Scientist: How does an antibody grip a mostly helical surface where small alanines lie among larger nonpolar side chains, with only scattered polar groups? That is the problem at this site on a DUF559 domain-containing protein from Devosia.

The target is: MPPAEARLWNYLRSLKEQGFRFRRQVQLGPYYVDFGCHHPKLVIEVDGETHFTPEAIAYDNRRSELIRREGYRIARYSNLDIRDNLEGVATHLAAVLAALPPPLIPPHKGEGDDGTAASAATGF

The starting Fv is: VH: EVQLVESGGGLVQPGGSLRLSCAASGFTISDYSMHWVRQAPGKGLEWVARIWLTLDIIRYADSVKGRFTISADTSKNTAYLQMNSLRAEDTAVYYCARMSEYVLKGNIHIDYWGQGTLVTVSS VL: DIQMTQSPSSLSASVGDRVTITCRASQDVSLLGLNLLAWYQQKPGKAPKLLIYWASNLASGVPSRFSGSGSGTDFTLTISSLQPEDFATYYCQQSVGGLLTFGQGTKVEIK

The predicted pose of the binder on its target:
Amino acid sequence: MPPAEARLWNYLRSLKEQGFRFRRQVQLGPYYVDFGCHHPKLVIEVDGETHFTPEAIAYDNRRSELIRREGYRIARYSNLDIRDNLEGVATHLAAVLAALPPPLIPPHKGEGDDGTAASAATGF
Amino acid sequence: EVQLVESGGGLVQPGGSLRLSCAASGFTISDYSMHWVRQAPGKGLEWVARIWLTLDIIRYADSVKGRFTISADTSKNTAYLQMNSLRAEDTAVYYCARMSEYVLKGNIHIDYWGQGTLVTVSS
Amino acid sequence: DIQMTQSPSSLSASVGDRVTITCRASQDVSLLGLNLLAWYQQKPGKAPKLLIYWASNLASGVPSRFSGSGSGTDFTLTISSLQPEDFATYYCQQSVGGLLTFGQGTKVEIK
């Protein structure tokens, strides 16, 4: 995993205590996304260097269309911002999450029933 | 310089419709969460609706769901509030507002407000 | 929905007094280590103006006599030495959960 993706992943894992369950390399149709959360439906992408060929652009457009069709919003952060300004990335992510519906099953403070039948009932 | 200019307010009968406009300058509206907030005469502030185009986020207060529609035209850098089935309790000054930019356009609090436009719903 | 309750609803004070306004949220308004609580000042006939963001951060151009404190559900706006230009209505506002909610306002009158 590239250094910027690893840095962002470590931060995203810490958000589980607040009810945001992010996963790496989430499959959506034929595509894989860097990080995803189902409740709320949010894809996070780490943008690297962009290829400007017509084929690359068309591929990215089809991919983004499918992700949106599945109900996901897409937040994109550059490698530079993650490396040099993770605080700004985290603040922007907070704004995005604040604008979306809260997680389906909020976490409890303790070890209690946070992962009960509701967590096992992943059909949400 | 950031500016927000509301227009389209006026006197309307109950059941009527109005469309408010918010012309923005000094920033690109599609990058920000844009809001409508209203204030009835002598009363406090009440949030009405938000739109954040790049993230496809649109939300409404329960008091206006089904009657009001927020939208934006990026070519005109303008947000709109279509108000249908107006009621006396919708009488208010309507403010357009932008949520703040912090480092990466982190939009958590309102940092710019327009001057407001008055909507009066009366028979 | 998160309800925001301000206290008092109004007050009168003299120039130079220390003024304290409280805001209570029905639920925790923190997200990702940030208290998503702001304070606004509104003078008669004018649009609101941001004073404090993230509960305790002073907005640009706001005099240092204004300060904010608190976390979680209980927040305070303090004016350390009230000035004539500070007569206004003050609102707290939260932005957690996709919706925005304002307190009912606190009117500050100068004696």

Colleague: Every structure and outcome here is computed rather than measured, so real binding may differ. H: and L: mark the binder's heavy and light chains, and target residues have no prefix. Numbering is sequential along each chain.

Scientist: H:I108 rests on A95, L:L31 lies against F20, A94, L97 and A98, and L:L34 grazes T91 and A94. True or false: H:I108V/L:L31V/L:L34V weakens predicted binding.

Colleague: True, and no reliable pose emerges. Valine may be too short to reach the helix, though the three edits can't be judged separately. The starting Fv remains the working design.

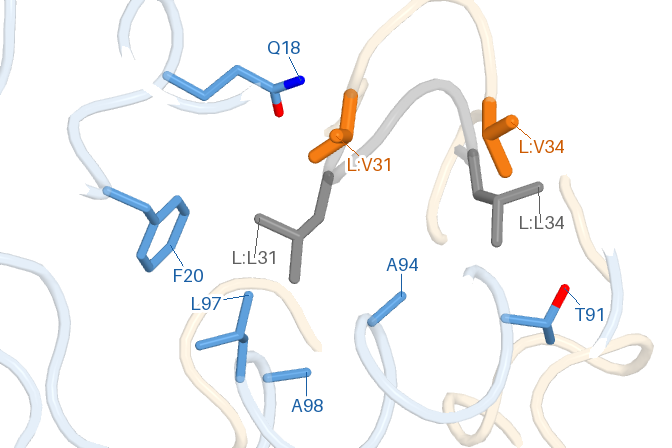
L:L31V/L:L34V on the earlier pose near F20, T91, A94 and L97, with old side chains gray, new ones orange and target residues blue. The close-ups each come from a single predicted structure, whose polar contacts are dashed; some don't hold up in repeat predictions, and the text doesn't count them.

Scientist: H:L55, in CDR-H2, sits against V96. What's the likely effect of H:L55R?

Colleague: Likely a loss in binding, so leucine stays. The new contacts are uncertain, but a charged group is probably a poor partner for nonpolar V96.

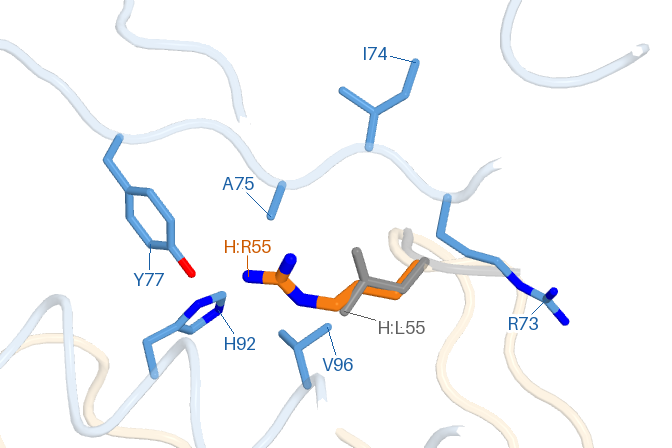
H:L55R laid onto the earlier pose beside R73, A75 and V96.

Scientist: H:L104, in CDR-H3, touches G88, V89 and H92, while L:L99 has no lasting target contact. Does H:L104N/L:L99H leave affinity intact?

Colleague: Predicted affinity actually increases, and both edits enter the working design. H:N104 trades nonpolar packing for a hydrogen bond to N85, and L:H99 still has no regular partner. That bond plausibly explains the gain, but neither edit is isolated.

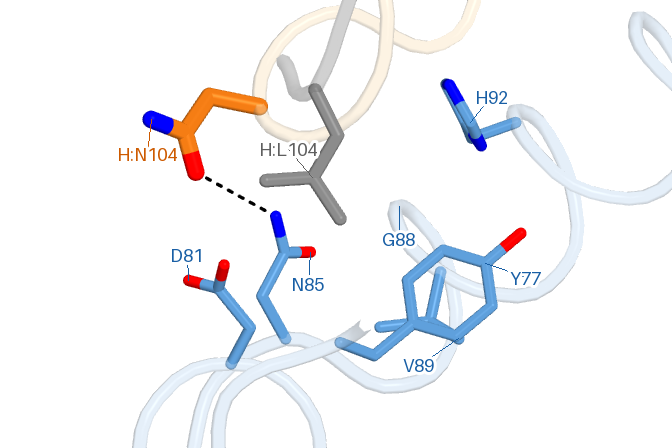
H:L104N with N85, G88, V89 and H92.

Scientist: H:D56 has a backbone hydrogen bond with R73, H:I57 meets A99 and L100, and L:L34 skims T91 and A94. How would H:D56N/H:I57L/L:L34I change engagement?

Colleague: It greatly weakens modelled engagement, leaving no trustworthy pose, and is dropped. Removing a negative charge near R68 and R73 could matter, as could altered branching in the nonpolar side chains.

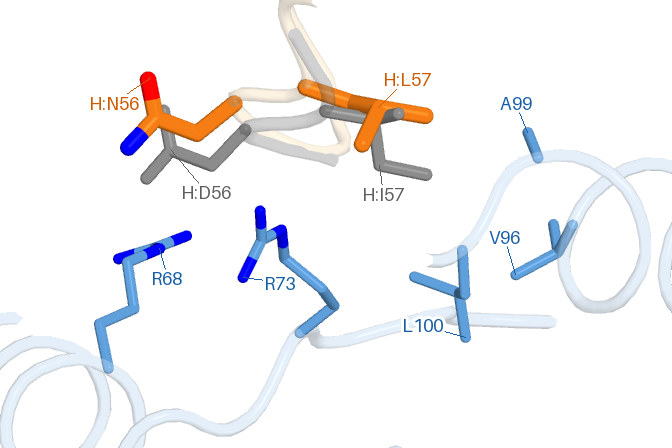
H:D56N/H:I57L near R68, R73, A99 and L100.

Scientist: L:L32, in CDR-L1, nestles among L15, F20, L93, A94 and L97, with a backbone hydrogen bond to Q18. True or false: L:L32R makes a weaker binder.

Colleague: True, far weaker by prediction, so leucine is kept. The variant can't be placed with confidence. Burying a charge in that oily pocket presumably strips away water without supplying a compensating partner.

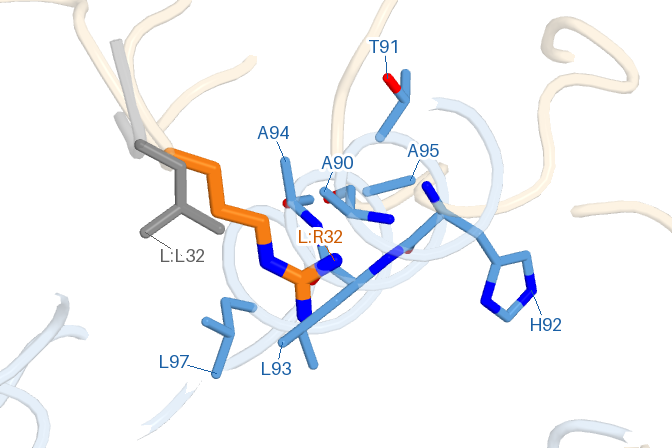
L:L32R laid onto the earlier pose by L93, A94 and L97.

Scientist: H:I57 touches A99 and L100, and H:I108 touches A95. What's the likely effect of H:I57M/H:I108S?

Colleague: Likely a large loss in binding, with no dependable pose, so both isoleucines stay. Methionine is more flexible and serine is small and polar, so either might loosen the fit against these alanines.

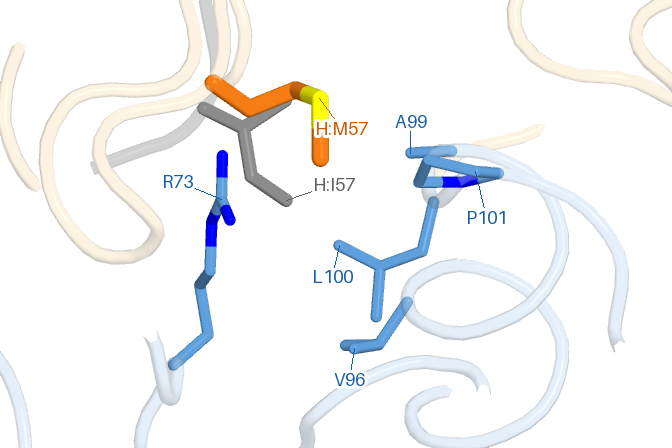
H:I57M beside R73, A99 and L100.

Scientist: H:Y102 now leans on H92, and L:L31 on F20, L97 and A98. Does H:Y102Q/L:L31R leave affinity intact?

Colleague: No, predicted affinity drops sharply, and the pair is discarded. The pose is unresolved. Arginine probably suits that nonpolar patch poorly, although losing the aromatic ring may contribute.

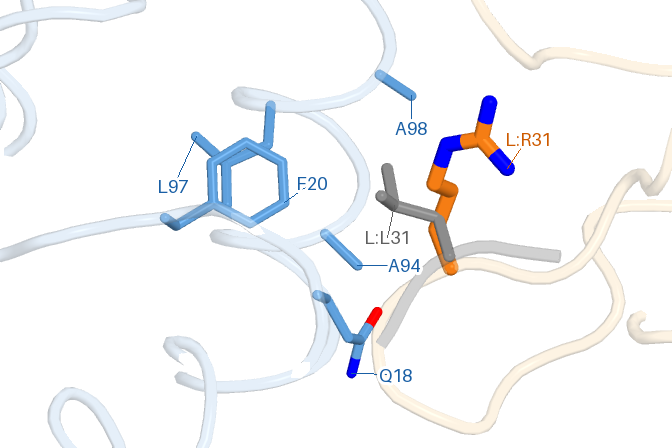
L:L31R near F20, L97 and A98.

Scientist: H:N104 bonds to N85, H:I108 meets A95, and L:L32 fills its pocket between L15, F20 and the helix. How would H:N104H/H:I108V/L:L32I change engagement?

Colleague: It weakens computed engagement, so the working design stands. H:H104 has no stable contact, while H:V108 still reaches A95. L:I32 keeps L15, F20, A94 and the Q18 bond, and adds packing against Q18, but loses L93 and L97. The missing N85 bond or a less complete pocket fit could be responsible.

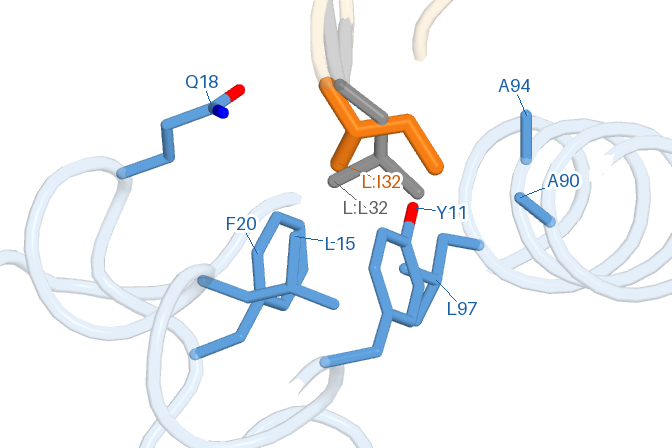
L:L32I among L15, Q18, F20, A94 and L97.

Scientist: H:L55 currently contacts A75 and V96. True or false: H:L55M weakens binding.

Colleague: False; predicted binding barely shifts, and leucine is retained. Methionine covers the same residues, and H:R59 picks up P101. A similarly sized nonpolar side chain seems to do the same job.

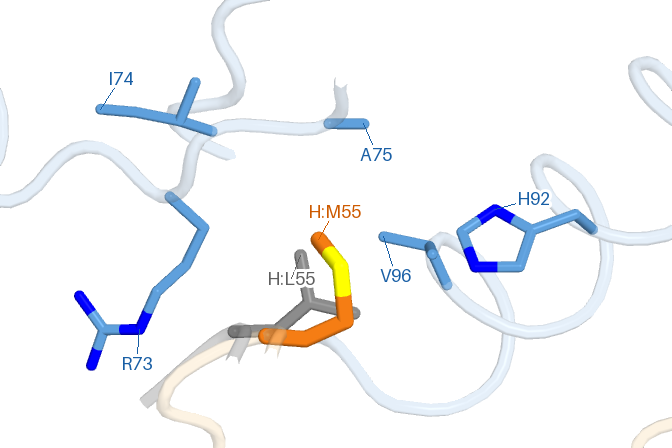
H:L55M alongside A75 and V96.

Scientist: L:G97, in CDR-L3, shares a backbone-to-backbone hydrogen bond with A98. What's the likely effect of L:G97V?

Colleague: Likely a severe loss in binding, so glycine stays. No convincing pose is found. Valine may crowd this close approach or resist a backbone shape that glycine allows.

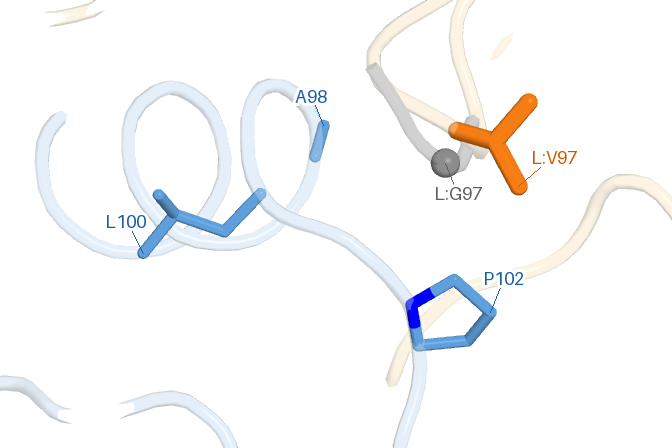
L:G97V laid onto the earlier pose near A98, L100 and P102.

Scientist: H:V103 touches Y77, D81 and H92. L:V96 brushes A98, and L:G98 hydrogen-bonds to A98, backbone to backbone. Does H:V103I/L:V96A/L:G98P leave affinity unchanged?

Colleague: No, predicted affinity rises, and all three are carried forward. H:I103 contacts Y77, D81, G88 and V89, with a backbone hydrogen bond to N85. L:A96 still brushes A98, and L:P98 settles against A99. The A98 bonds from L:G97 and L:G98 both disappear. The new contacts may outweigh them, but no single edit can take the credit.

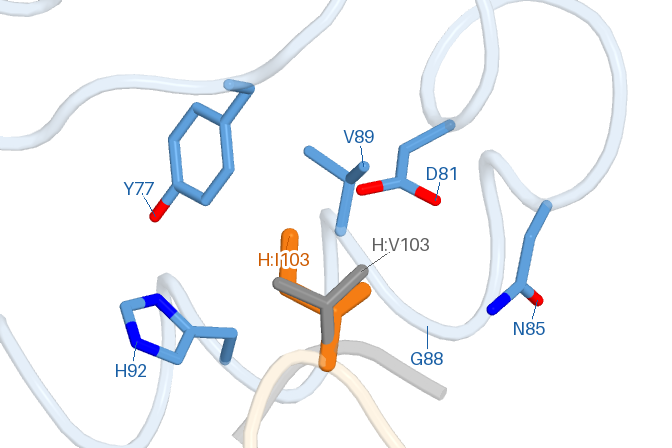
H:V103I with Y77, D81, N85, G88 and V89.

Scientist: H:Y102 now hydrogen-bonds to D81, H:I103 holds the contacts you just described, and H:G106 grazes T91. How would H:Y102E/H:I103K/H:G106R change engagement?

Colleague: It leaves modelled engagement about the same and isn't adopted. H:K103 keeps only the backbone bond to N85, while H:E102 and H:R106 find no consistent partners. The contacts don't explain why so little changes.

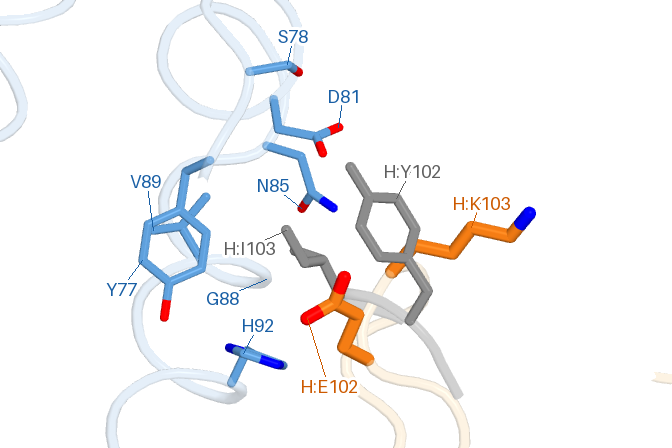
H:Y102E/H:I103K near Y77, D81 and N85.

Scientist: H:S100, in CDR-H3, has no persistent contact with the target. True or false: H:S100N makes a weaker binder.

Colleague: False, it is predicted to bind far more strongly, and the edit joins the working design. H:N100 has no persistent contact either, and L:L32 even loses L93, so the interface offers no explanation. Asparagine might support the loop's shape, but that is conjecture.

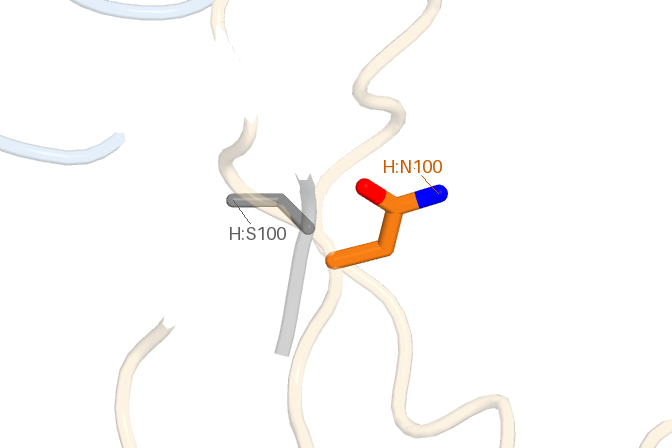
H:S100N, with no target residue near enough to draw.

Scientist: H:L55 lies against A75 and V96, now with a backbone hydrogen bond to R73, and H:N104 bonds to N85. What's the likely effect of H:L55I/H:N104L?

Colleague: Likely a loss in binding, so neither is kept. H:I55 retains its packing without the R73 bond, and H:L104 merely skims N85. The pose shifts: H:W52 replaces H:R50 against A99, and H:I103 leaves G88. The lost hydrogen bonds are plausible causes.

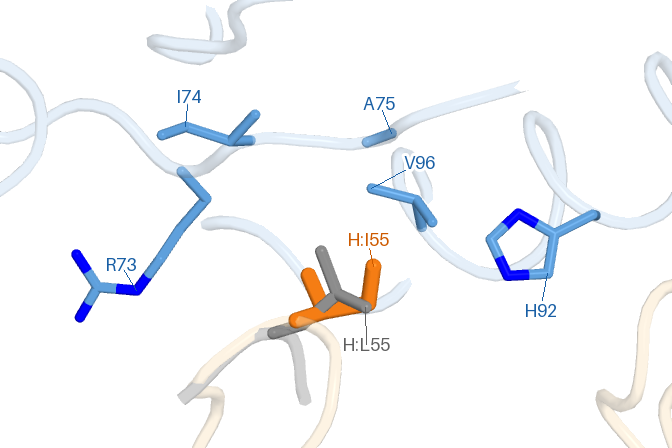
H:L55I near R73, A75 and V96, with the old binder laid onto the new pose.

Scientist: With H:L55 and H:N104 making those same contacts, and H:E101 against A95, does H:L55I/H:E101D/H:N104L leave affinity intact?

Colleague: No, expected affinity drops, and the working design is unchanged. In a shifted pose, H:I55 keeps A75 and V96, the shorter H:D101 meets T91, and H:L104 meets G88. H:I51 and H:L53 reach A117, and H:W52 again takes A99 from H:R50, while H:I57 loses R73 and H:I103 loses V89. The added packing apparently can't offset these losses and the missing bonds to R73 and N85.

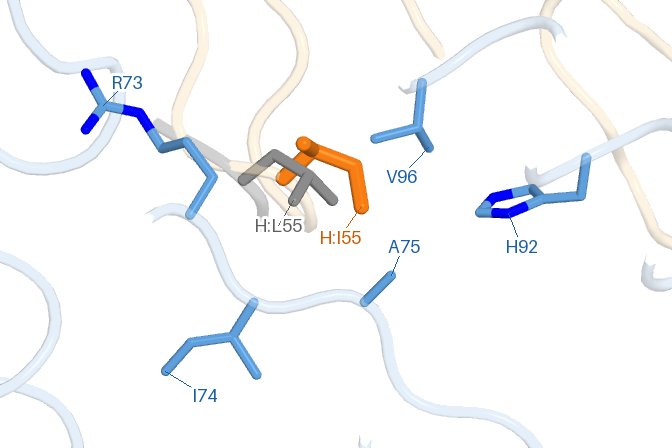
H:L55I beside R73, A75, H92 and V96, with the old binder overlaid on this step's pose.

Scientist: Which design comes out best overall?

Colleague: The one carrying H:S100N/H:V103I/H:L104N/L:V96A/L:G98P/L:L99H. It has a confidently modelled interface and is predicted to bind far better than the start.

Its sequence is: VH: EVQLVESGGGLVQPGGSLRLSCAASGFTISDYSMHWVRQAPGKGLEWVARIWLTLDIIRYADSVKGRFTISADTSKNTAYLQMNSLRAEDTAVYYCARMNEYINKGNIHIDYWGQGTLVTVSS VL: DIQMTQSPSSLSASVGDRVTITCRASQDVSLLGLNLLAWYQQKPGKAPKLLIYWASNLASGVPSRFSGSGSGTDFTLTISSLQPEDFATYYCQQSAGPHLTFGQGTKVEIK

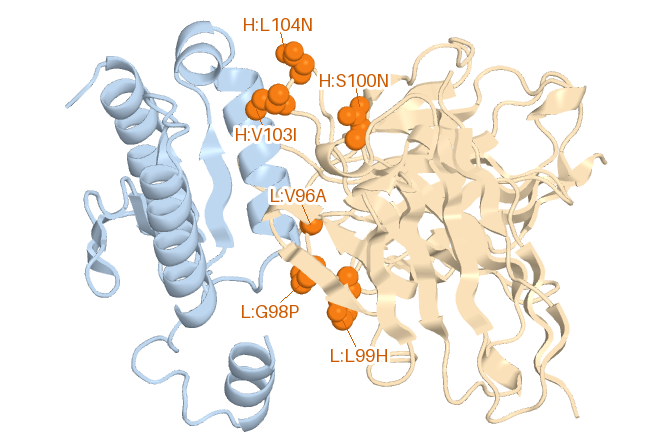
The whole final complex, with the target pale blue, the binder pale orange and side chains that differ from the start as orange spheres.

Scientist: So what does this target want from a binder?

Colleague: The predictions favor nonpolar side chains along its helix: leucines at L:31 and L:32 around F20 and L97, leucine or methionine at H:55 against V96, and isoleucines at H:57 by A99 and H:108 by A95. H:W52 and L:W54, never edited, add aromatic packing.

Around that core they favor polar pairings, with H:N104 bonded to N85, H:D56 in a salt bridge with R68, and backbone bonds from CDR-H2 to R73. Asparagine at H:100 is strongly favored despite lacking a direct partner. H:I103 and L:P98 are supported only as part of a group, and H:103 tolerates lysine in one combination.

They argue against arginine at H:55, L:32 and probably L:31, against valine at L:97, and, less certainly because those edits come in groups, against shrinking or reshaping the nonpolar core or giving up the asparagine that bonds to N85.